Side-chain edits in a minibinder for a bacterial Ubiquitin Mut7-C domain-containing protein

The target is a bacterial Ubiquitin Mut7-C domain-containing protein, or possibly one domain of it.

Target sequence: MVIRVKLYALLDKYLPDGSIKNEVDLTVTEGMTPTAVIAKLNMPPEICHLVLINGVYVAPSERDNVQLTEGDALAIWPPVAGGR

Starting binder sequence: SGRPKVSYEEVDRLLKAMRRVRIEVIRELAEKYGYRDLIREEVVREFKRRVRRRLGLEPKYDFLIEYVASIAWELYEPRREKLSLEEFLRFLEQ

Predicted starting complex, target first:
């Protein structure tokens, strides 16, 4: 399946080749979770503080269980203290 | 589950604004209640109220207030006895 990944502030350095601005379309396994996508992009989980799917907030306790679907937009921000 | 849909661009804008506003509000609360008394639950509630008011936040963005307060107090608690107010505020500005 294909999802749209958006990485804010200094997280955009983790985007793979083919990104435009802070976004990329990413081909992932069906049913992947936000936690699995974070790992796939080699982002330390501790710097992925705020997560939204399609504009809806995903709490840290939900990230291991909520499954992404085709065309979802996954947005991630770093910690406020560590961000720009 | 039931949370409202929000704009990514507005979330990004609000987070940037909250970085400055939290400094101002923490300074005000420290002046009113004392730096070491910021740990008290009623002071944390007042912080949330003042930040919400200053930004004119729509209710759908209230999760950001909870998030910003949680981070600020997680950073404050272990440093409460080790830093002065001004040292703590400089740390938050990073």
């Amino acid at each position: 399946m294909v999802i749209r990944v958006k990485l804010y502030a200094l997280l955009d350095k983790y985007l793979p080749d083919g990104s435009i601005k802070n976004e990329v379309d990413l081909t992932v396994t069906e049913g992947m979770t936000p936690t699995a996508v974070i790992a796939k992009l080699n982002m330390p989980p501790e710097i992925c503080h705020l997560v939204l799917i399609n504009g809806v907030y995903v709490a840290p306790s939900e990230r291991d269980n909520v499954q992404l679907t085709e065309g979802d937009a996954l947005a991630i921000w770093p910690p406020v203290a560590g961000g720009r | 589950s039931g949370r409202p849909k929000v704009s990514y661009e507005e979330v990004d804008r609000l987070l940037k604004a909250m970085r400055r506003v939290r400094i101002e509000v923490i300074r005000e609360l420290a002046e009113k209640y004392g730096y070491r008394d910021l740990i008290r639950e009623e002071v944390v509630r007042e912080f949330k109220r003042r930040v919400r008011r200053r930004l004119g936040l729509e209710p759908k963005y209230d999760f950001l207030i909870e998030y910003v307060a949680s981070i600020a107090w997680e950073l404050y608690e272990p440093r409460r006895e080790k830093l002065s107010l001004e040292e703590f505020l400089r740390f938050l500005e990073q």

All structures and effects on binding described here are computed predictions, plausible but unmeasured.

The first candidate carries Y8D, in binder helix 1. The tyrosine lies against target K6, L52, G55, A73, A75 and W77 and hydrogen bonds to the target backbone. Compared with the starting design, Y8D is predicted to enhance affinity greatly. The aspartate forms a salt bridge with target K6 and touches target Y8, A75 and W77, suggesting that pairing with the lysine is worth more than broad aromatic contact. This candidate becomes the current lead.

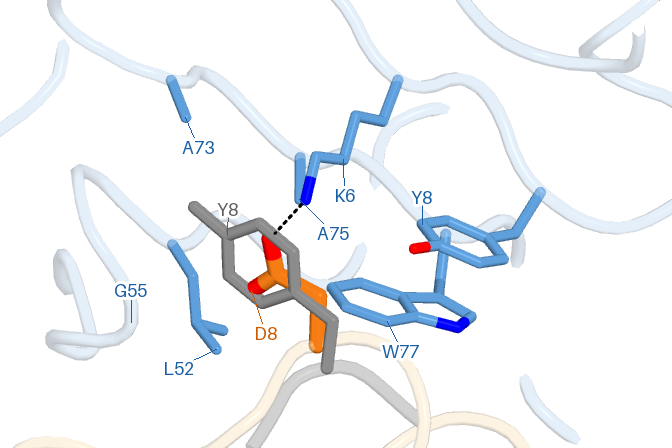
Binder edit Y8D, old side chain gray and new orange, with target residues including K6, Y8 and W77 in blue. Throughout, dashed lines are the polar contacts of just the one model drawn; the description keeps to bonds found in a majority of the models.

Next is R3A+V11A. Binder loop residue R3 contacts target Y57 and pairs with target E62, while binder V11 touches target W77. The result is a looser predicted binder than the current lead. A11 still reaches the tryptophan, but A3 only grazes target V56. The lost arginine contacts may be responsible, though the edits are not separated.

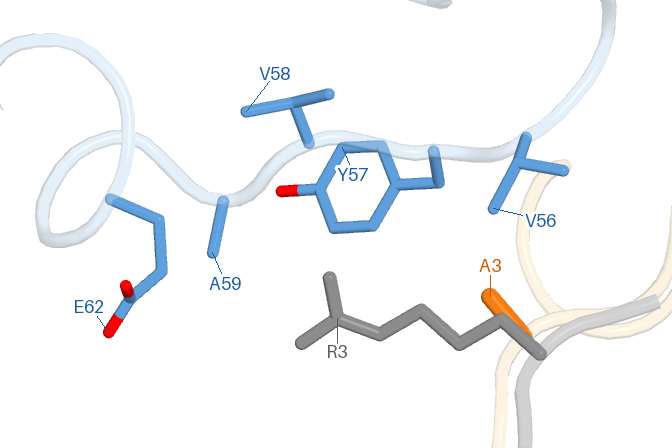
R3A beside target V56, Y57 and E62.

I71E+L75Y changes helix 4, where binder I71 and L75 merely brush target H49 and A81, respectively. The modeled complex suggests that the pair tightens binding. E71 rests against target H49, P79 and V80 and hydrogen bonds to the backbone of V80 and A81, whereas Y75 finds no lasting partner. A carboxylate can accept hydrogen bonds from backbone amides, which probably suits this target loop. Both edits join Y8D in the current lead.

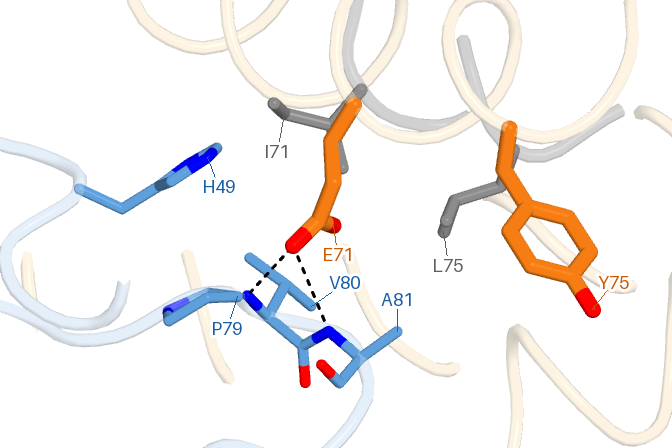
I71E+L75Y with target H49, P79, V80 and A81.

R22E reverses the charge of a helix 1 residue that leans on target V80. With this edit, the binder's predicted affinity slips. The glutamate makes no persistent target contact, perhaps because it lacks the reach of arginine.

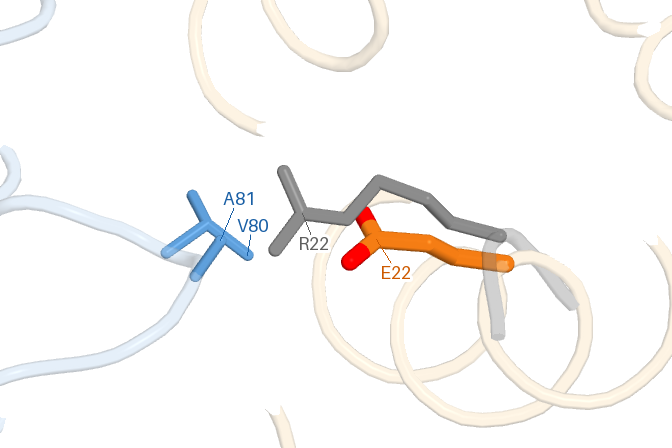
R22E near target V80 and A81.

F91I replaces a helix 5 ring that sits against target A81. The variant shows essentially no change in computed affinity, and the current lead stays. Isoleucine only skims target V80, and contacts shift elsewhere, so the ring seems dispensable.

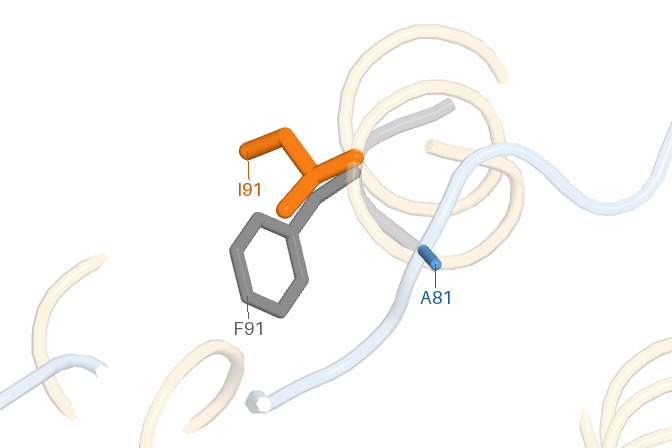
F91I and target A81.

F91W puts a larger ring at the same contact with target A81. With it, the modeled complex stays about as stable as before. Tryptophan touches the same alanine, and its extra surface apparently adds nothing. The current lead keeps F91.

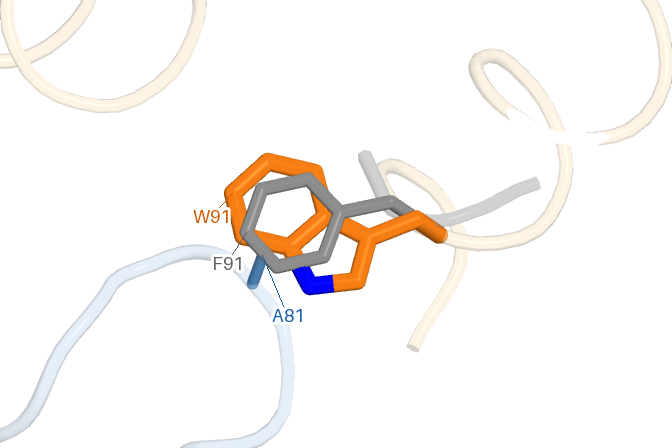
F91W and target A81.

V68S+E71Q alters binder V68, which grazes target V80, and E71, which hydrogen bonds to the target backbone there. Compared with the current lead, the pair is predicted to reduce affinity. S68 has no stable contact, and Q71 touches only target H49. Neutral glutamine may hold the loop less well than glutamate, although the serine could share the blame.

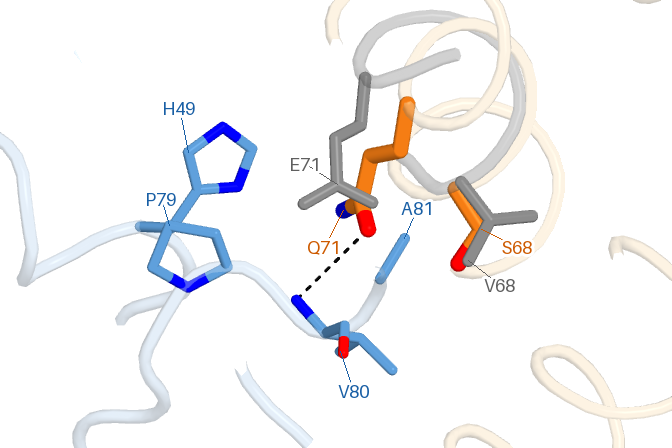
V68S+E71Q with target H49, P79, V80 and A81.

In E9I+L92F, binder E9 starts out paired with target K6, hydrogen bonded to target Y8 and close to the like charge of target E23. Binder L92 brushes target A81. The resulting binder is expected to be looser than the current lead. Both new side chains make only glancing contact, so the polar bonds of E9 probably outweigh any repulsion it suffers.

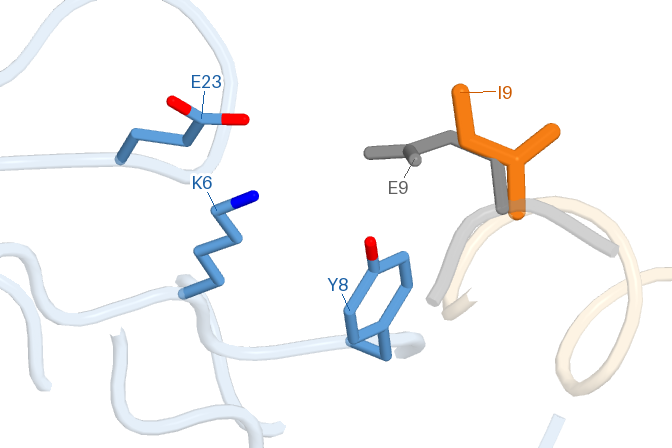
E9I with target K6, Y8 and E23.

D8Y restores the original tyrosine in place of the aspartate paired with target K6. The modeled complex suggests that this loosens binding sharply. The ring regains its broad contacts, but the salt bridge goes, and binder E9 loses its bonds to target K6 and Y8. The neighboring acids appear to work together.

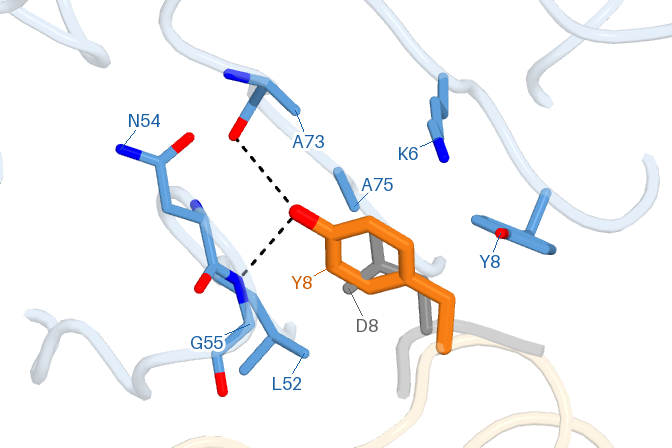
D8Y among target K6, Y8, L52, N54 and G55.

D12I replaces a helix 1 aspartate that touches target Y8 and W77 and hydrogen bonds to the latter. Where this edit is made, predicted affinity falls steeply. Isoleucine touches both rings but cannot accept the hydrogen bond, and binder E9 again loses its bonds. Nonpolar contact seems a poor substitute for this polar network.

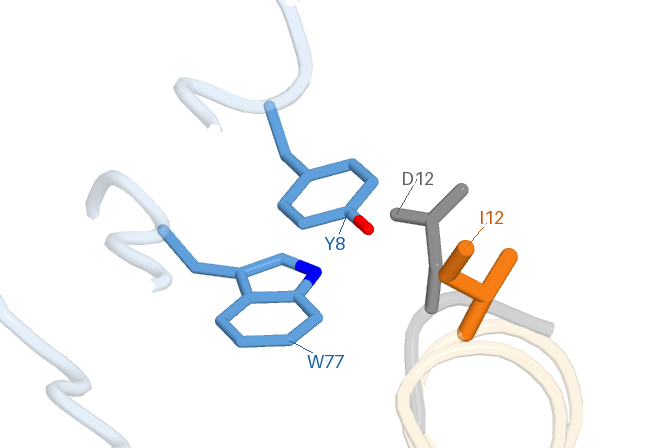
D12I against target Y8 and W77.

E9R+L92R replaces the binder glutamate bonded to target K6 and Y8, along with the leucine that skims target A81. The variant shows a large loss in computed affinity. R92 settles against target P79 and A81, but R9 scarcely reaches target Y8, and binder R19 lets go of target V80. Turning the lysine's acidic partner into a positive charge is a likely contributor.

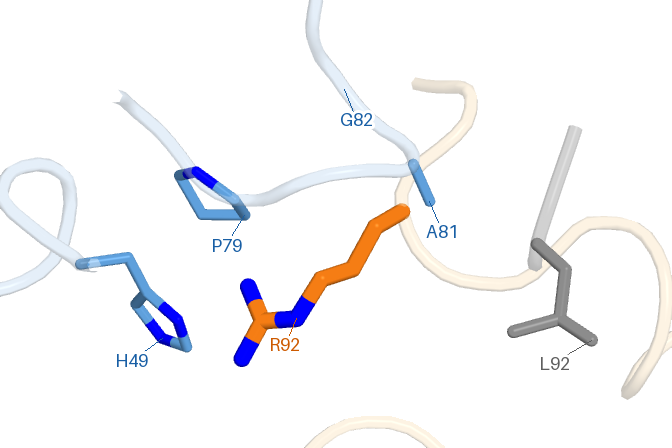
L92R near target H49, P79, A81 and G82, with the old binder laid onto the new pose.

L15M changes a helix 1 leucine resting on target W77. Owing to this edit, the modeled complex weakens. Methionine reaches target L50 and V80 as well as W77, while binder D8 loses touch with target Y8. These contacts do not clearly explain the result.

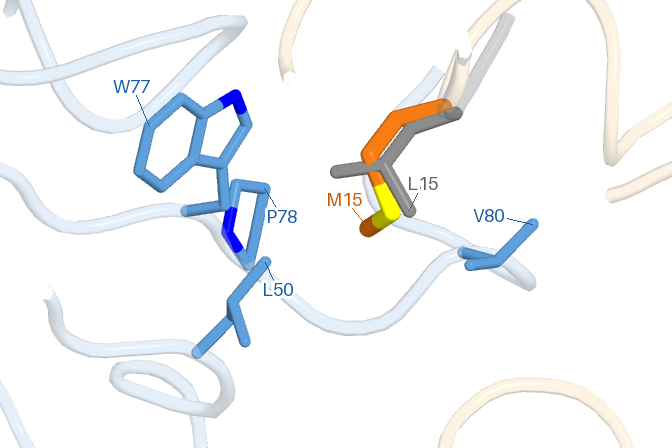
L15M with target L50, W77, P78 and V80.

K5T+F63V edits a binder loop lysine lying along target G55 and V56, and a helix 4 ring against target L52 and Y57. Compared with the current lead, the pair is predicted to reduce affinity greatly. The binder can no longer be placed reliably, so its contacts cannot be read. Shortening both side chains may remove support for docking.

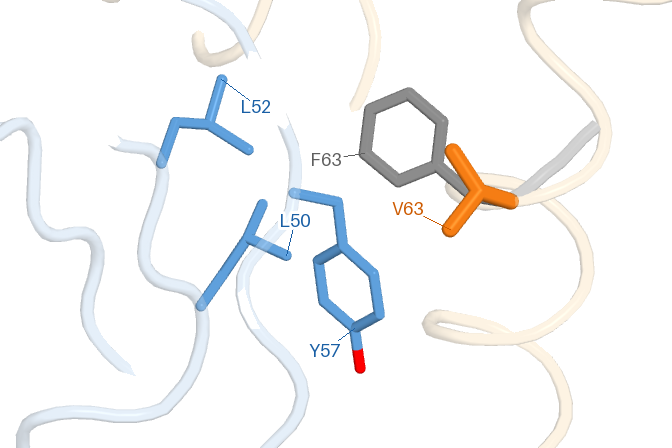
F63V near target L50, L52 and Y57, with the variant laid onto the earlier design's pose.

D8F exchanges the binder aspartate paired with target K6 for phenylalanine. The result is a looser predicted binder than the current lead. Like tyrosine, the ring spreads over target L52, G55 and A73, and the salt bridges from binder positions 8 and 9 vanish, which probably accounts for the loss. The contacts leave unclear why tyrosine costs more.

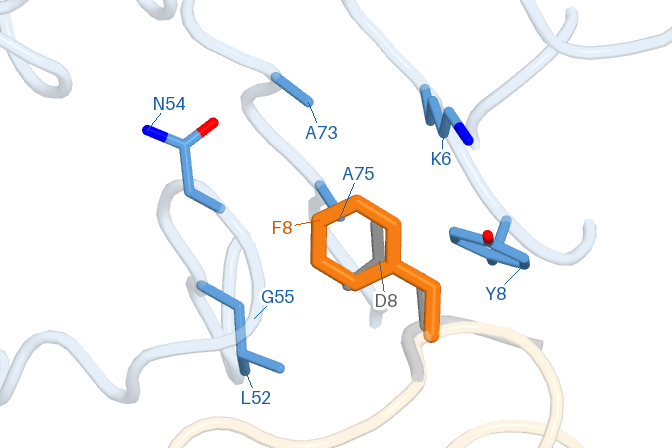
D8F among target K6, Y8, L52, G55 and A73.

R3I removes the binder arginine that pairs with target E62 and hydrogen bonds to the backbone of target Y57. The modeled complex suggests that this loosens binding. Isoleucine lies against target V56 and Y57 but makes neither polar bond, implying that arginine supplies more than bulk.

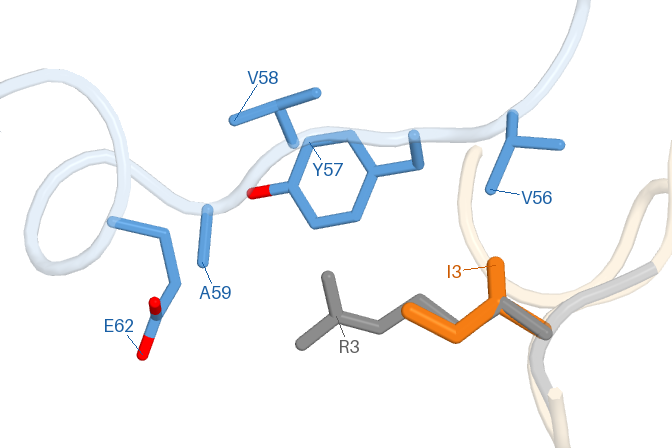
R3I beside target V56, Y57 and E62.

E93W changes a helix 5 glutamate in slight contact with target R84. Here the binder's expected affinity drops. Tryptophan only brushes target G82, while binder R19 loses its hydrogen bond to target V80 and binder F91 leaves target A81. The cost may therefore be indirect.

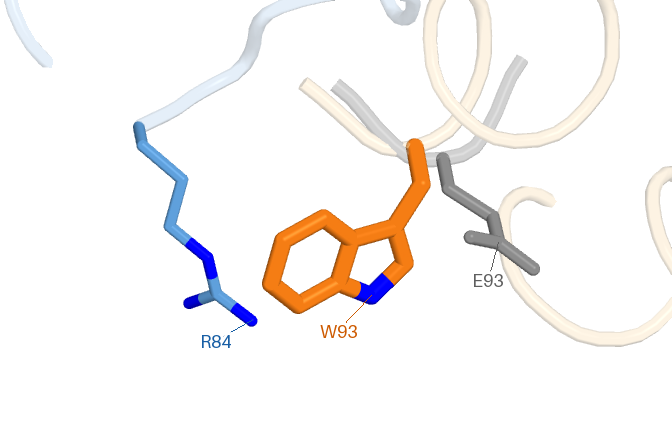
E93W and target R84.

R19T+R22V shortens two helix 1 arginines that touch target V80, with R19 also bonding to its backbone. The variant shows a loss in predicted affinity. T19 hardly reaches that valine and V22 has no lasting contact, so length seems useful here, even though R19 sits near the like charge of target R84.

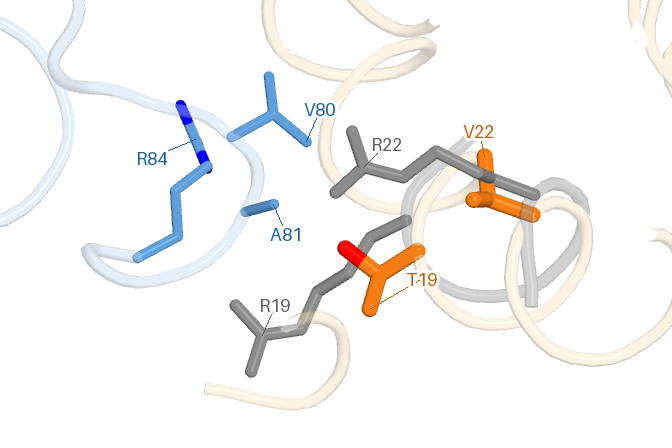
R19T+R22V with target V80, A81 and R84.

D8F+E71V replaces two binder acids, one paired with target K6 and the other bonded to the backbone of target V80 and A81. Owing to these edits, the modeled complex weakens greatly. F8 sits as it does in D8F alone, while V71 only grazes target H49. The loss exceeds that of D8F, which suggests that E71 makes its own contribution.

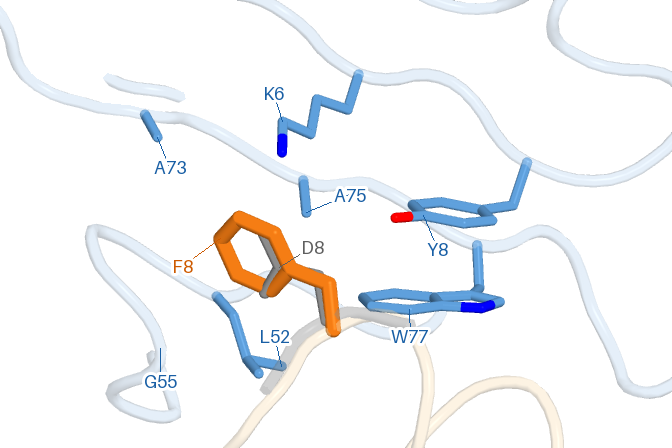
D8F, as part of D8F+E71V, with target K6, Y8, L52 and W77.

P4V+E71M changes a binder loop proline that skims target G55 and V56, together with the glutamate bonded to target V80 and A81. With these edits, predicted affinity is far below that of the current lead. V4 remains peripheral, and M71 touches target H49, P79 and A81 without hydrogen bonding. Those missing bonds may matter, as may the loss of proline's rigidity, since binder R3 and K5 also shed contacts.

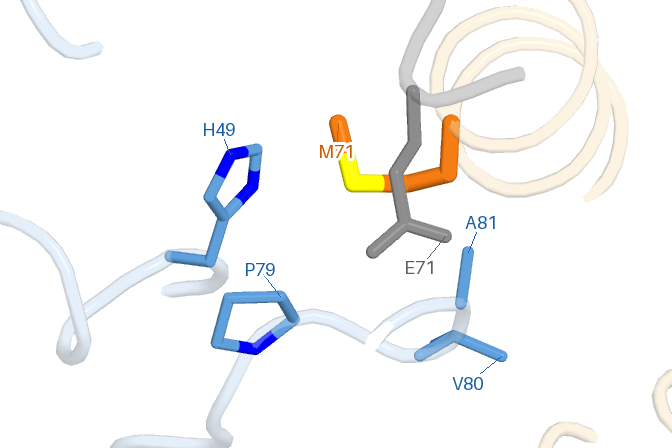
E71M with target H49, P79, V80 and A81.

The best design overall is Y8D+I71E+L75Y. It has a confidently modeled interface and is predicted to bind far better than the starting design.

Final binder sequence: SGRPKVSDEEVDRLLKAMRRVRIEVIRELAEKYGYRDLIREEVVREFKRRVRRRLGLEPKYDFLIEYVASEAWEYYEPRREKLSLEEFLRFLEQ

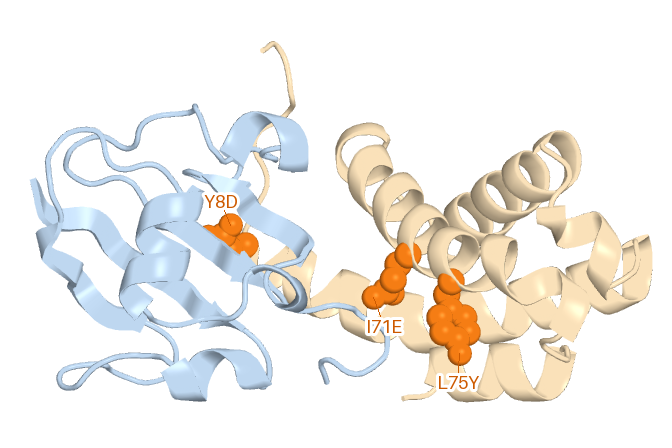
The whole final complex, target pale blue and binder pale orange, with the side chains from Y8D+I71E+L75Y as orange spheres.

The predictions favor a binder with acids at positions 8, 9 and 12, facing target K6, Y8 and W77, and with V11 and L15 resting on that tryptophan. They also favor glutamate at binder position 71, where it can hydrogen bond to the backbone of target V80 and A81. Arginine suits binder position 3, opposite target Y57 and E62, and positions 19 and 22, which reach target V80. Binder K5 and F63 are best kept, although they are tested only together. Binder Y67 contacts target H49 and L50 but is untested, Y75 has no demonstrated role of its own, and position 91 tolerates both isoleucine and tryptophan.

The predictions argue against aromatic rings at binder position 8, against replacing the interface acids with neutral or positive side chains, and against shortening the contacting arginines. Methionine at 15 and tryptophan at 93 are also disfavored. On this target, added nonpolar contact is not expected to repay the loss of a well-placed salt bridge or hydrogen bond.